The starting design is an antibody Fv that sits against a bacterial DNA-binding transcriptional regulator with an XRE-family helix-turn-helix domain. Structures and binding effects alike are predictions from modelled interfaces, not measurements.

Target: MAEVFGKRVREVRHERGWTQEQLAFEAGVKRAYLSEVENGQRNVSLDVVEKLAKALGVGPEALVAE

Starting design: VH: QVQLQQSGSEMARPGASVKLPCKASGDIRYIPASHWVKQRHGHGPEWIGNITTEYGKTNYAEKFKNKVTLTVDRSSRTVYMHLSRLTSEDSAVYYCTRRNIPKYISYWGQGTSLTVSS VL: DILMTQTPLSLPVSLGDQASISCRSSQNLLDSDGNNLLEWYLQRPGQSPKLLIYKASNRASGVPDRFSGSGSGTDFTLKISRVEAEDLGIYYCFQRKGAPQTFGGGTKLEIK

Folding the sequences together gives this model.
């Protein structure tokens, strides 16, 4: 679900103490795109899931599971 | 359920380096980072930084960047805090702490008391 | 750095009293979801800190309902409705919105 994924990305980003700009830079996406992902406004491909997980330093299960 | 094991006391001389372990047991799949906190006697805690458990990515407070290095040994489930060029100002209790993100459960080690004296 | 200012520094109370502890941040702690990235910790003598409240107002698991958090943006309050002897210790607010993440200076709850 786009809403669950976006919320989890935001929560893990806050745990790291990163801004959207820092995460977007590390993940290789535009900040505006990341904002839409975090707000649940984008369905993301598996490639984007892996990019965000790698940038955040977690396994992808931390972003999609409870 | 998750436990964080730290050494109780460490002693070191000024100018030396020390390596403080924090070993995790239990289910850590949903715990993305390990944080470290310094607390000098009679003072409040200070956040030092964190390290991610999967890829070892670090984020440090500026005042600690030239003092502290965090590393992770995934096979032993141990995070290490390396402190260099020790002075008496490094004497403190150092806590490691982790959080289960979805459930907001916070886990703390018992702390390592570091004493730096000549 | 986000400065966290707590008042009072010391709070002597009788058992059964209500206690109120203030925390003010130098920057707005709201995230884009409308959540305040503010936490409250209790450190009892000789122990590591224990999480009481997350996101300004949510009690952590196992925390009695006599603890409540409130506030938004830059001004936050922790209330204890009926102080018990086990509540003795130092209370810290903590923000995780900015790096470095920072603690307040602490409020010592002392029971007469």

Binder residues are labelled HC (heavy chain) or LC (light chain), and unlabelled residues belong to the target. Numbering is sequential along each chain.

The light chain and HC CDR3 meet a charged target helix. LC Asp33 pairs with Arg10, LC Lys55 with Glu11 and LC Arg96 with Glu15, while LC Leu37 rests on His14. HC CDR2 hydrogen-bonds to the backbone of Arg16 and Gly57, and HC Tyr30 lies against Ala65.

## Variant 1

Basically, LC Asp33→Glu, LC Leu37→Lys and LC Arg96→Tyr push predicted binding downward. No reliable pose emerges, so the cause is uncertain, but tyrosine cannot keep the salt bridge to Glu15, and lysine brings charge to a nonpolar contact with His14. The starting design stays.

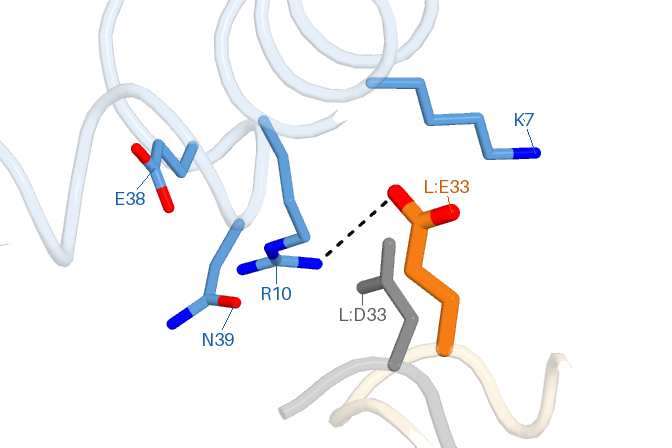
LC Asp33→Glu near Arg10 and Asn39, with the old side chain gray, the new one orange and target residues blue. In every panel, a dashed line is a polar contact in that particular model; the text follows the consensus of the predictions, so the two can differ.

## Variant 2

A note on HC Tyr55→Trp, LC Asp31→Thr, LC Gly98→Gln and LC Gln101→Phe: together they improve predicted affinity and are carried forward. HC Trp55 covers Gly57 and Val58 and adds a backbone hydrogen bond to Gly57. LC 101 trades a hydrogen bond to the Glu15 backbone for packing on Gly17. Glycine leaves the backbone exposed, which may suit these flat rings. LC Thr31 only grazes His14, and LC Gln98 makes no lasting contact.

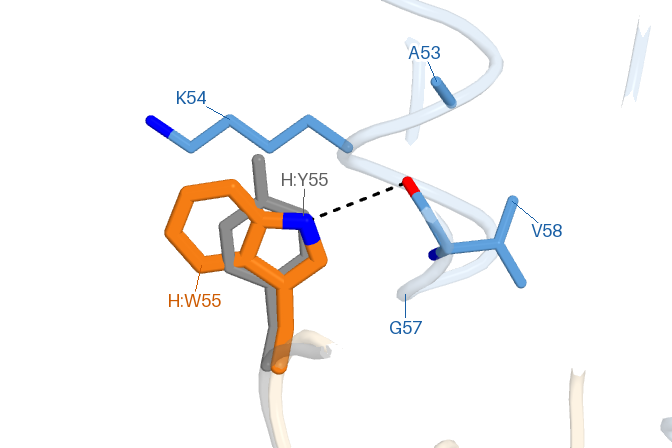
HC Tyr55→Trp beside Lys54, Gly57 and Val58.

## Variant 3

The binder is altered by HC Tyr30→Trp, LC Asp33→Val and LC Phe101→Trp. Its predicted grip loosens greatly, and the mutations are dropped. The pose is unresolved, but valine cannot pair with Arg10, and the tryptophans may be too bulky at Ala65 and Gly17.

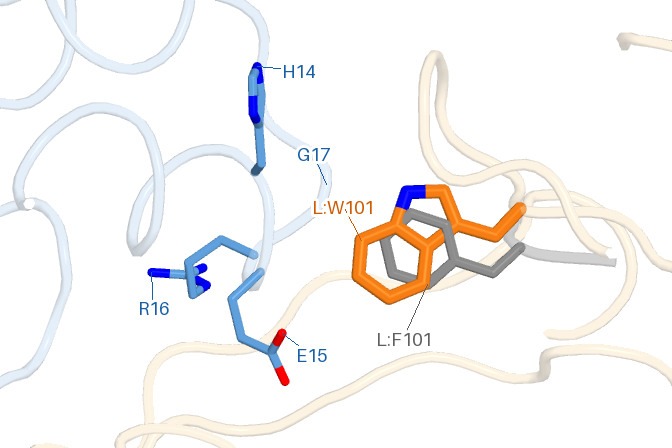
LC Phe101→Trp beside the stretch from His14 to Gly17.

## Variant 4

Consider HC Tyr30→Ala, HC Glu54→Tyr and HC Trp55→Lys, which worsen modelled binding and are not kept. HC Ala30 no longer reaches Ala65, HC Tyr54 only brushes Gly57 and Val58, and HC Lys55 finds no stable partner. The backbone hydrogen bonds from HC 54 and HC 55 to Gly57 disappear, and these uncompensated losses probably explain the decline.

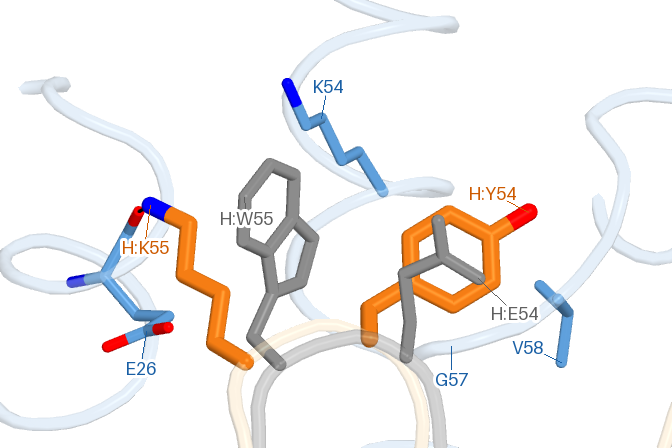
HC Trp55→Lys and HC Glu54→Tyr near Gly57 and Val58, with the old binder laid onto the new pose.

## Variant 5

Predicted binding with HC Asn50→Tyr, HC Thr52→Gln, HC Arg99→Lys and LC Arg96→Tyr worsens sharply, so variant 2 stands. There is no dependable pose. HC Asn50 and HC Thr52 make short-reach hydrogen bonds to the target backbone, so larger replacements may crowd it. Both replaced arginines lie by Glu15, and the LC tyrosine gives up a salt bridge there.

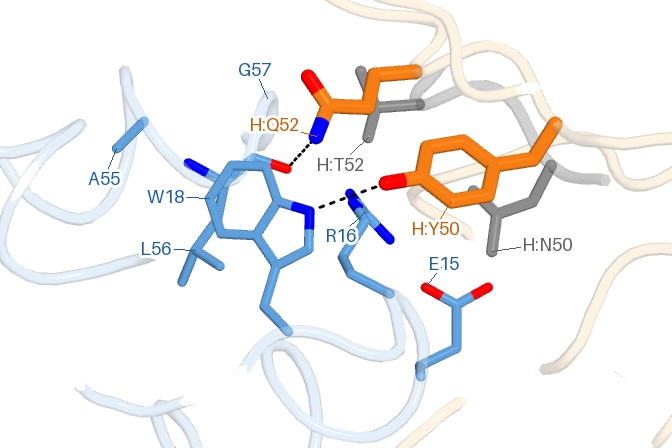
HC Thr52→Gln and HC Asn50→Tyr near Glu15, Arg16 and Gly57.

## Variant 6

It seems that HC Glu54→Trp, HC Lys57→Glu and LC Arg96→Tyr, placed in the best design so far, are highly unfavorable to predicted binding. They are discarded. With no trustworthy pose, possible causes include bulk against the Gly57 loop, a reversed charge beside Ala55 and the missing salt bridge to Glu15.

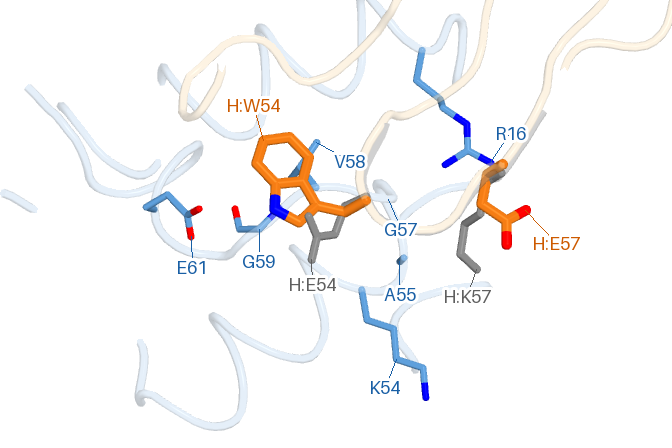
HC Glu54→Trp and HC Lys57→Glu near Ala55, Gly57 and Val58.

## Variant 7

Basically, HC Pro102→Val, LC Arg96→Lys and LC Lys97→Leu push predicted binding upward, and all are kept. LC Lys96 preserves the salt bridge to Glu15, which tyrosine cannot. LC Leu97 gains a light touch on His14, while HC Val102 sits more loosely on Arg8 than proline does. These contacts do not clearly explain the gain.

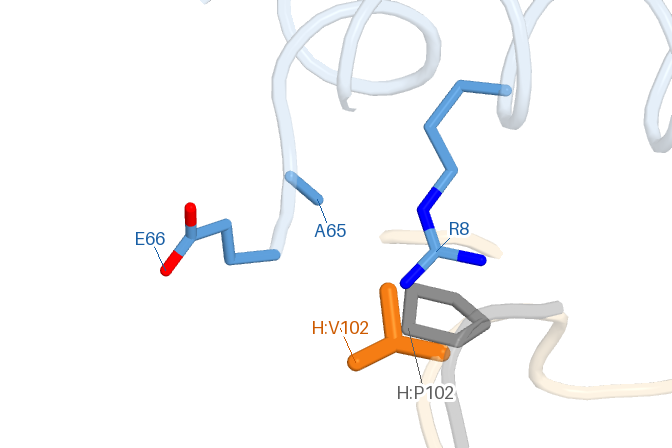
HC Pro102→Val beside Arg8, Ala65 and Glu66.

## Variant 8

A note on HC Tyr30→Phe, LC Leu37→Glu, LC Lys55→Arg and LC Ala99→Gly: they weaken predicted affinity, so variant 7 stands. The first three keep their partners, Ala65, His14 and Glu11, and LC Gly99 swaps packing on Gly17 for a backbone hydrogen bond. The contacts explain little, though an acid at LC 37 may be unwelcome on a helix bearing Glu11 and Glu15.

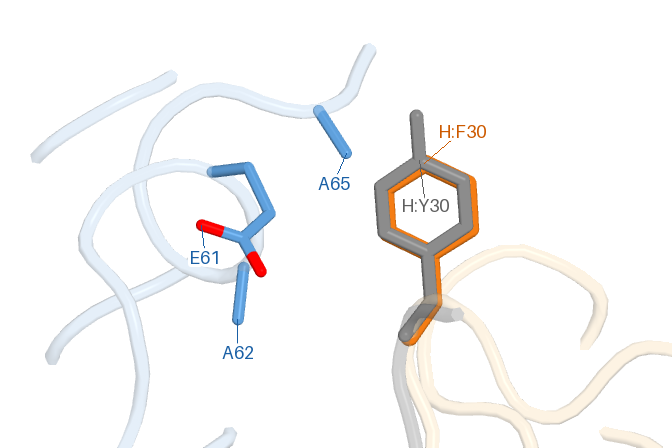
HC Tyr30→Phe beside Glu61, Ala62 and Ala65.

## Variant 9

The binder is altered by HC Trp55→Thr and HC Thr58→Arg. Its predicted grip tightens greatly, and both are carried forward. Yet each loses contact: HC Thr55 only skims Lys54 and Ala55, where tryptophan lies on Lys54 and Gly57, and HC 58 gives up a backbone hydrogen bond to Arg16.

The gains appear elsewhere. HC Pro32 and HC Ala33 close onto Arg16, and HC Tyr30 moves from Ala65 to Glu61. The pair may let the heavy chain settle differently, though neither mutation is tested alone.

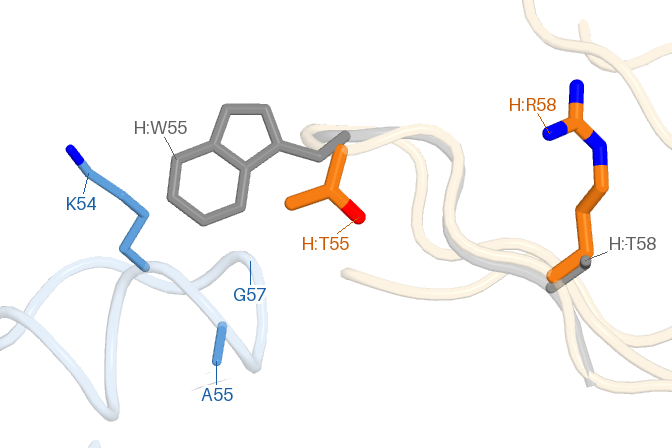
HC Trp55→Thr and HC Thr58→Arg with Lys54, Ala55 and Gly57, the old binder laid onto the new pose.

## Variant 10

Consider HC Lys57→Leu and LC Phe101→Tyr, which greatly worsen modelled binding and are dropped. In the best design so far, HC Lys57 lies on Trp18 and pairs with Glu26, while LC Phe101 covers Gly17. Leucine cannot supply that charge, a plausible cause, although no convincing pose is available to check.

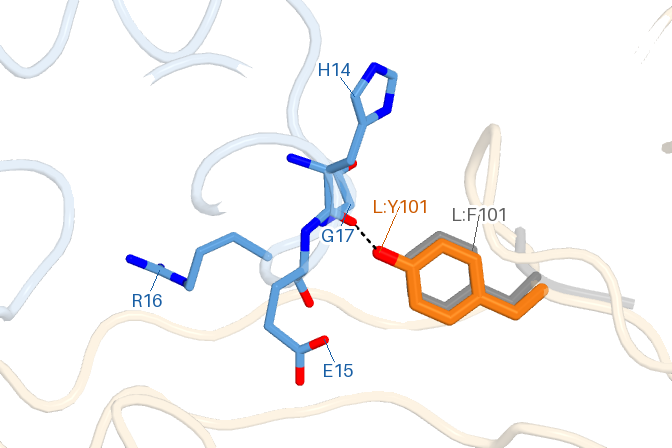
LC Phe101→Tyr near His14, Glu15, Arg16 and Gly17.

## Variant 11

Predicted binding with HC Asn59→Ile and LC Phe101→Tyr worsens, and neither is kept. LC Tyr101 stays on Gly17 and adds hydrogen bonds to the backbone of His14, Glu15 and Gly17. HC Ile59 still touches Trp18 but loses asparagine's bonds to the Arg16 and Gly17 backbone. That loss may outweigh whatever the new hydroxyl offers.

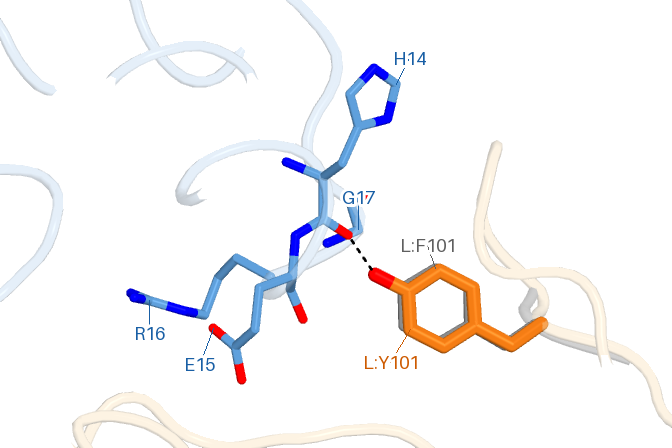
LC Phe101→Tyr with the target segment from His14 to Gly17.

## Variant 12

It seems that HC Tyr104→Asp, LC Asp33→Glu and LC Leu37→Ser are strongly unfavorable to predicted binding, so variant 9 stands. LC Glu33 retains the Arg10 salt bridge, making the other mutations likelier causes. HC Asp104 loses the hydrogen bond to Glu11 and may repel it, and LC Ser37 falls short of His14.

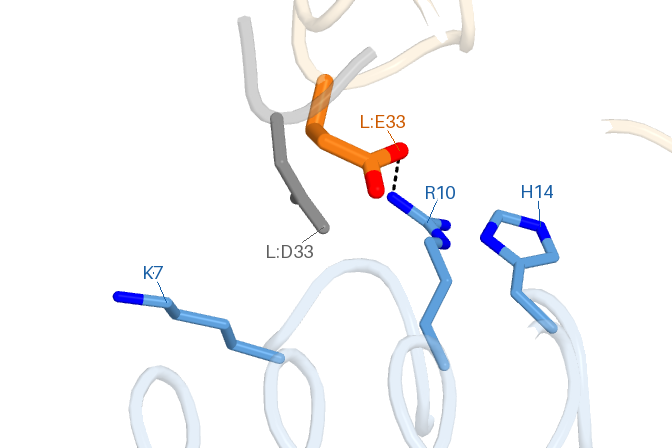
LC Asp33→Glu beside Lys7, Arg10 and His14.

## Variant 13

Basically, HC Lys57→Glu, LC Asp33→Gln and LC Leu37→His push predicted binding far downward and are discarded. The salt bridges to Glu26 and Arg10 vanish, as does HC CDR1 packing on Arg16. LC His37 still meets His14, LC Gln33 bonds to Asn39 and LC Lys96 regains a salt bridge to Glu15, but these apparently do not compensate.

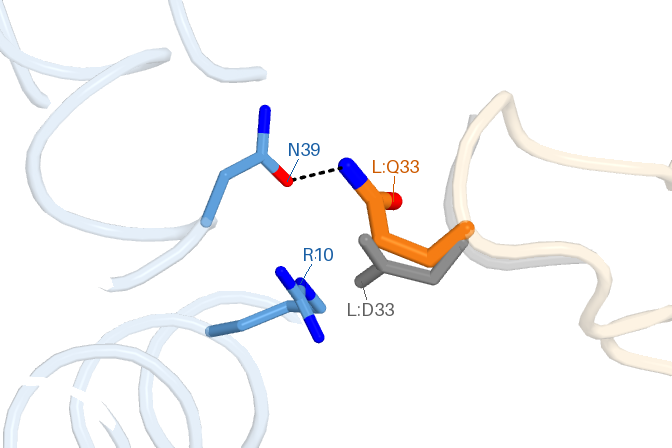
LC Asp33→Gln near Arg10 and Asn39, with the old binder laid onto the new pose.

## Variant 14

A note on HC Asn50→Asp and LC Thr31→Asn: they greatly weaken predicted affinity and are not kept. Locally both look attractive, since HC Asp50 exchanges a bond to the Arg16 backbone for a salt bridge with its side chain, and LC Asn31 hydrogen-bonds to His14. However, the pose shifts, taking HC Pro32 off Arg16 and HC Tyr30 off Glu61 and Ala62. The new bonds may come at the expense of the overall fit.

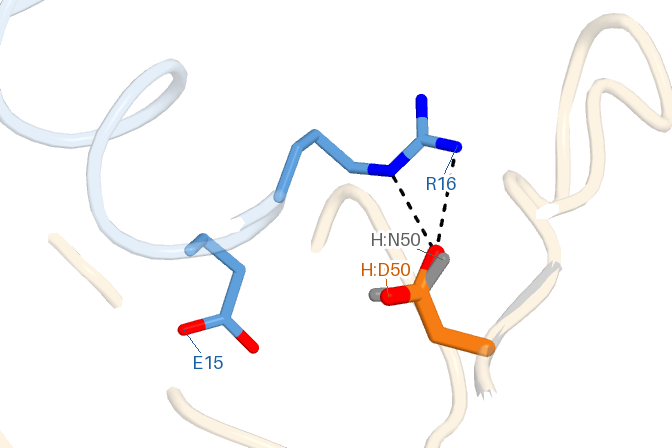
HC Asn50→Asp near Glu15 and Arg16, with the old binder laid onto the new pose.

## Variant 15

The binder is altered by HC Ile28→Thr, HC Thr55→Tyr, HC Val102→Leu and LC Phe101→Leu. Its predicted grip loosens greatly, and the set is dropped. HC Tyr55 gains packing on Gly57 and Val58, and HC Leu102 on Arg8 and Glu66, but HC Pro32 leaves Arg16 and HC Tyr30 returns to Ala65. A ring at HC 55 may restore the earlier seating. LC Leu101 scarcely reaches Gly17, and HC 28 remains out of contact.

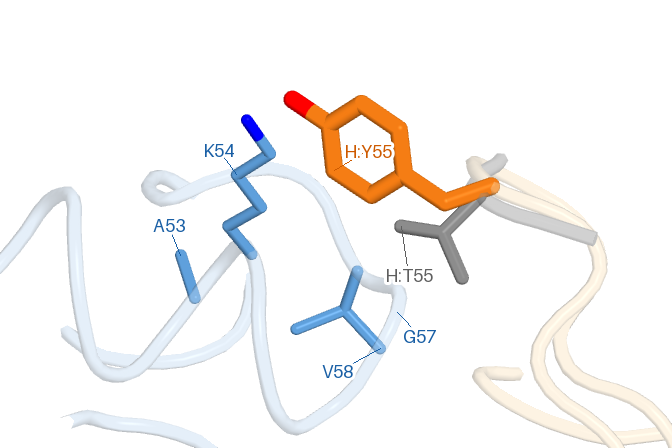
HC Thr55→Tyr near Lys54, Gly57 and Val58, with the old binder laid onto the new pose.

## Variant 16

Consider HC Thr52→Ser, HC Thr55→Tyr, HC Tyr104→Gly and LC Asp33→Gln, which greatly worsen modelled binding and are not kept. HC Ser52 and HC Tyr55 lie against Gly57, while Arg16 loses its hydrogen bond from HC 52 and its HC CDR1 packing. HC Gly104 cannot reach Glu11, and LC Gln33 offers Arg10 a hydrogen bond in place of a salt bridge. Any of these could contribute.

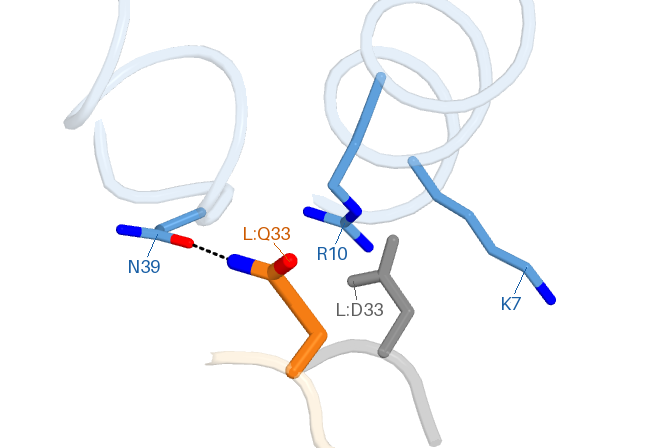
LC Asp33→Gln beside Lys7, Arg10 and Asn39.

## What the target wants

The best design overall is variant 9, predicted to bind far better than the start. It carries HC Tyr55→Thr, HC Thr58→Arg, HC Pro102→Val, LC Asp31→Thr, LC Arg96→Lys, LC Lys97→Leu, LC Gly98→Gln and LC Gln101→Phe.

Final design: VH: QVQLQQSGSEMARPGASVKLPCKASGDIRYIPASHWVKQRHGHGPEWIGNITTETGKRNYAEKFKNKVTLTVDRSSRTVYMHLSRLTSEDSAVYYCTRRNIVKYISYWGQGTSLTVSS VL: DILMTQTPLSLPVSLGDQASISCRSSQNLLTSDGNNLLEWYLQRPGQSPKLLIYKASNRASGVPDRFSGSGSGTDFTLKISRVEAEDLGIYYCFQKLQAPFTFGGGTKLEIK

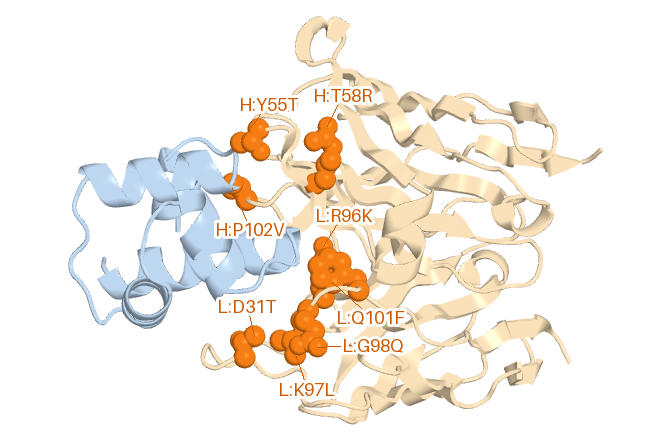
The final complex, with the target pale blue, the binder pale orange and side chains that differ from the start as orange spheres.

Every variant combines mutations, so preferences at single positions are inferences. Along the charged helix, the predictions favor complementary partners: aspartate at LC 33 for Arg10, lysine at LC 55 and tyrosine at HC 104 for Glu11, and nonpolar leucine at LC 37 for His14. HC His35 and HC Ile101 hold Glu15, though neither is varied.

Around Arg16, Gly17 and Trp18, they favor compact, neutral hydrogen-bonding side chains at HC 50, HC 52 and HC 59, close packing from HC Pro32 and HC Ala33, and phenylalanine at LC 101. They also favor lysine at HC 57 for Glu26. Although tryptophan at HC 55 is part of an early gain, a small threonine there, together with HC Arg58, fares much better, with HC Tyr30 resting on Glu61 and Ala62.

The predictions argue against removing the charges that face Arg10 and Glu26, placing tyrosine at LC 96, enlarging HC 50 and HC 52, and adding local contacts that draw HC CDR1 away from Arg16.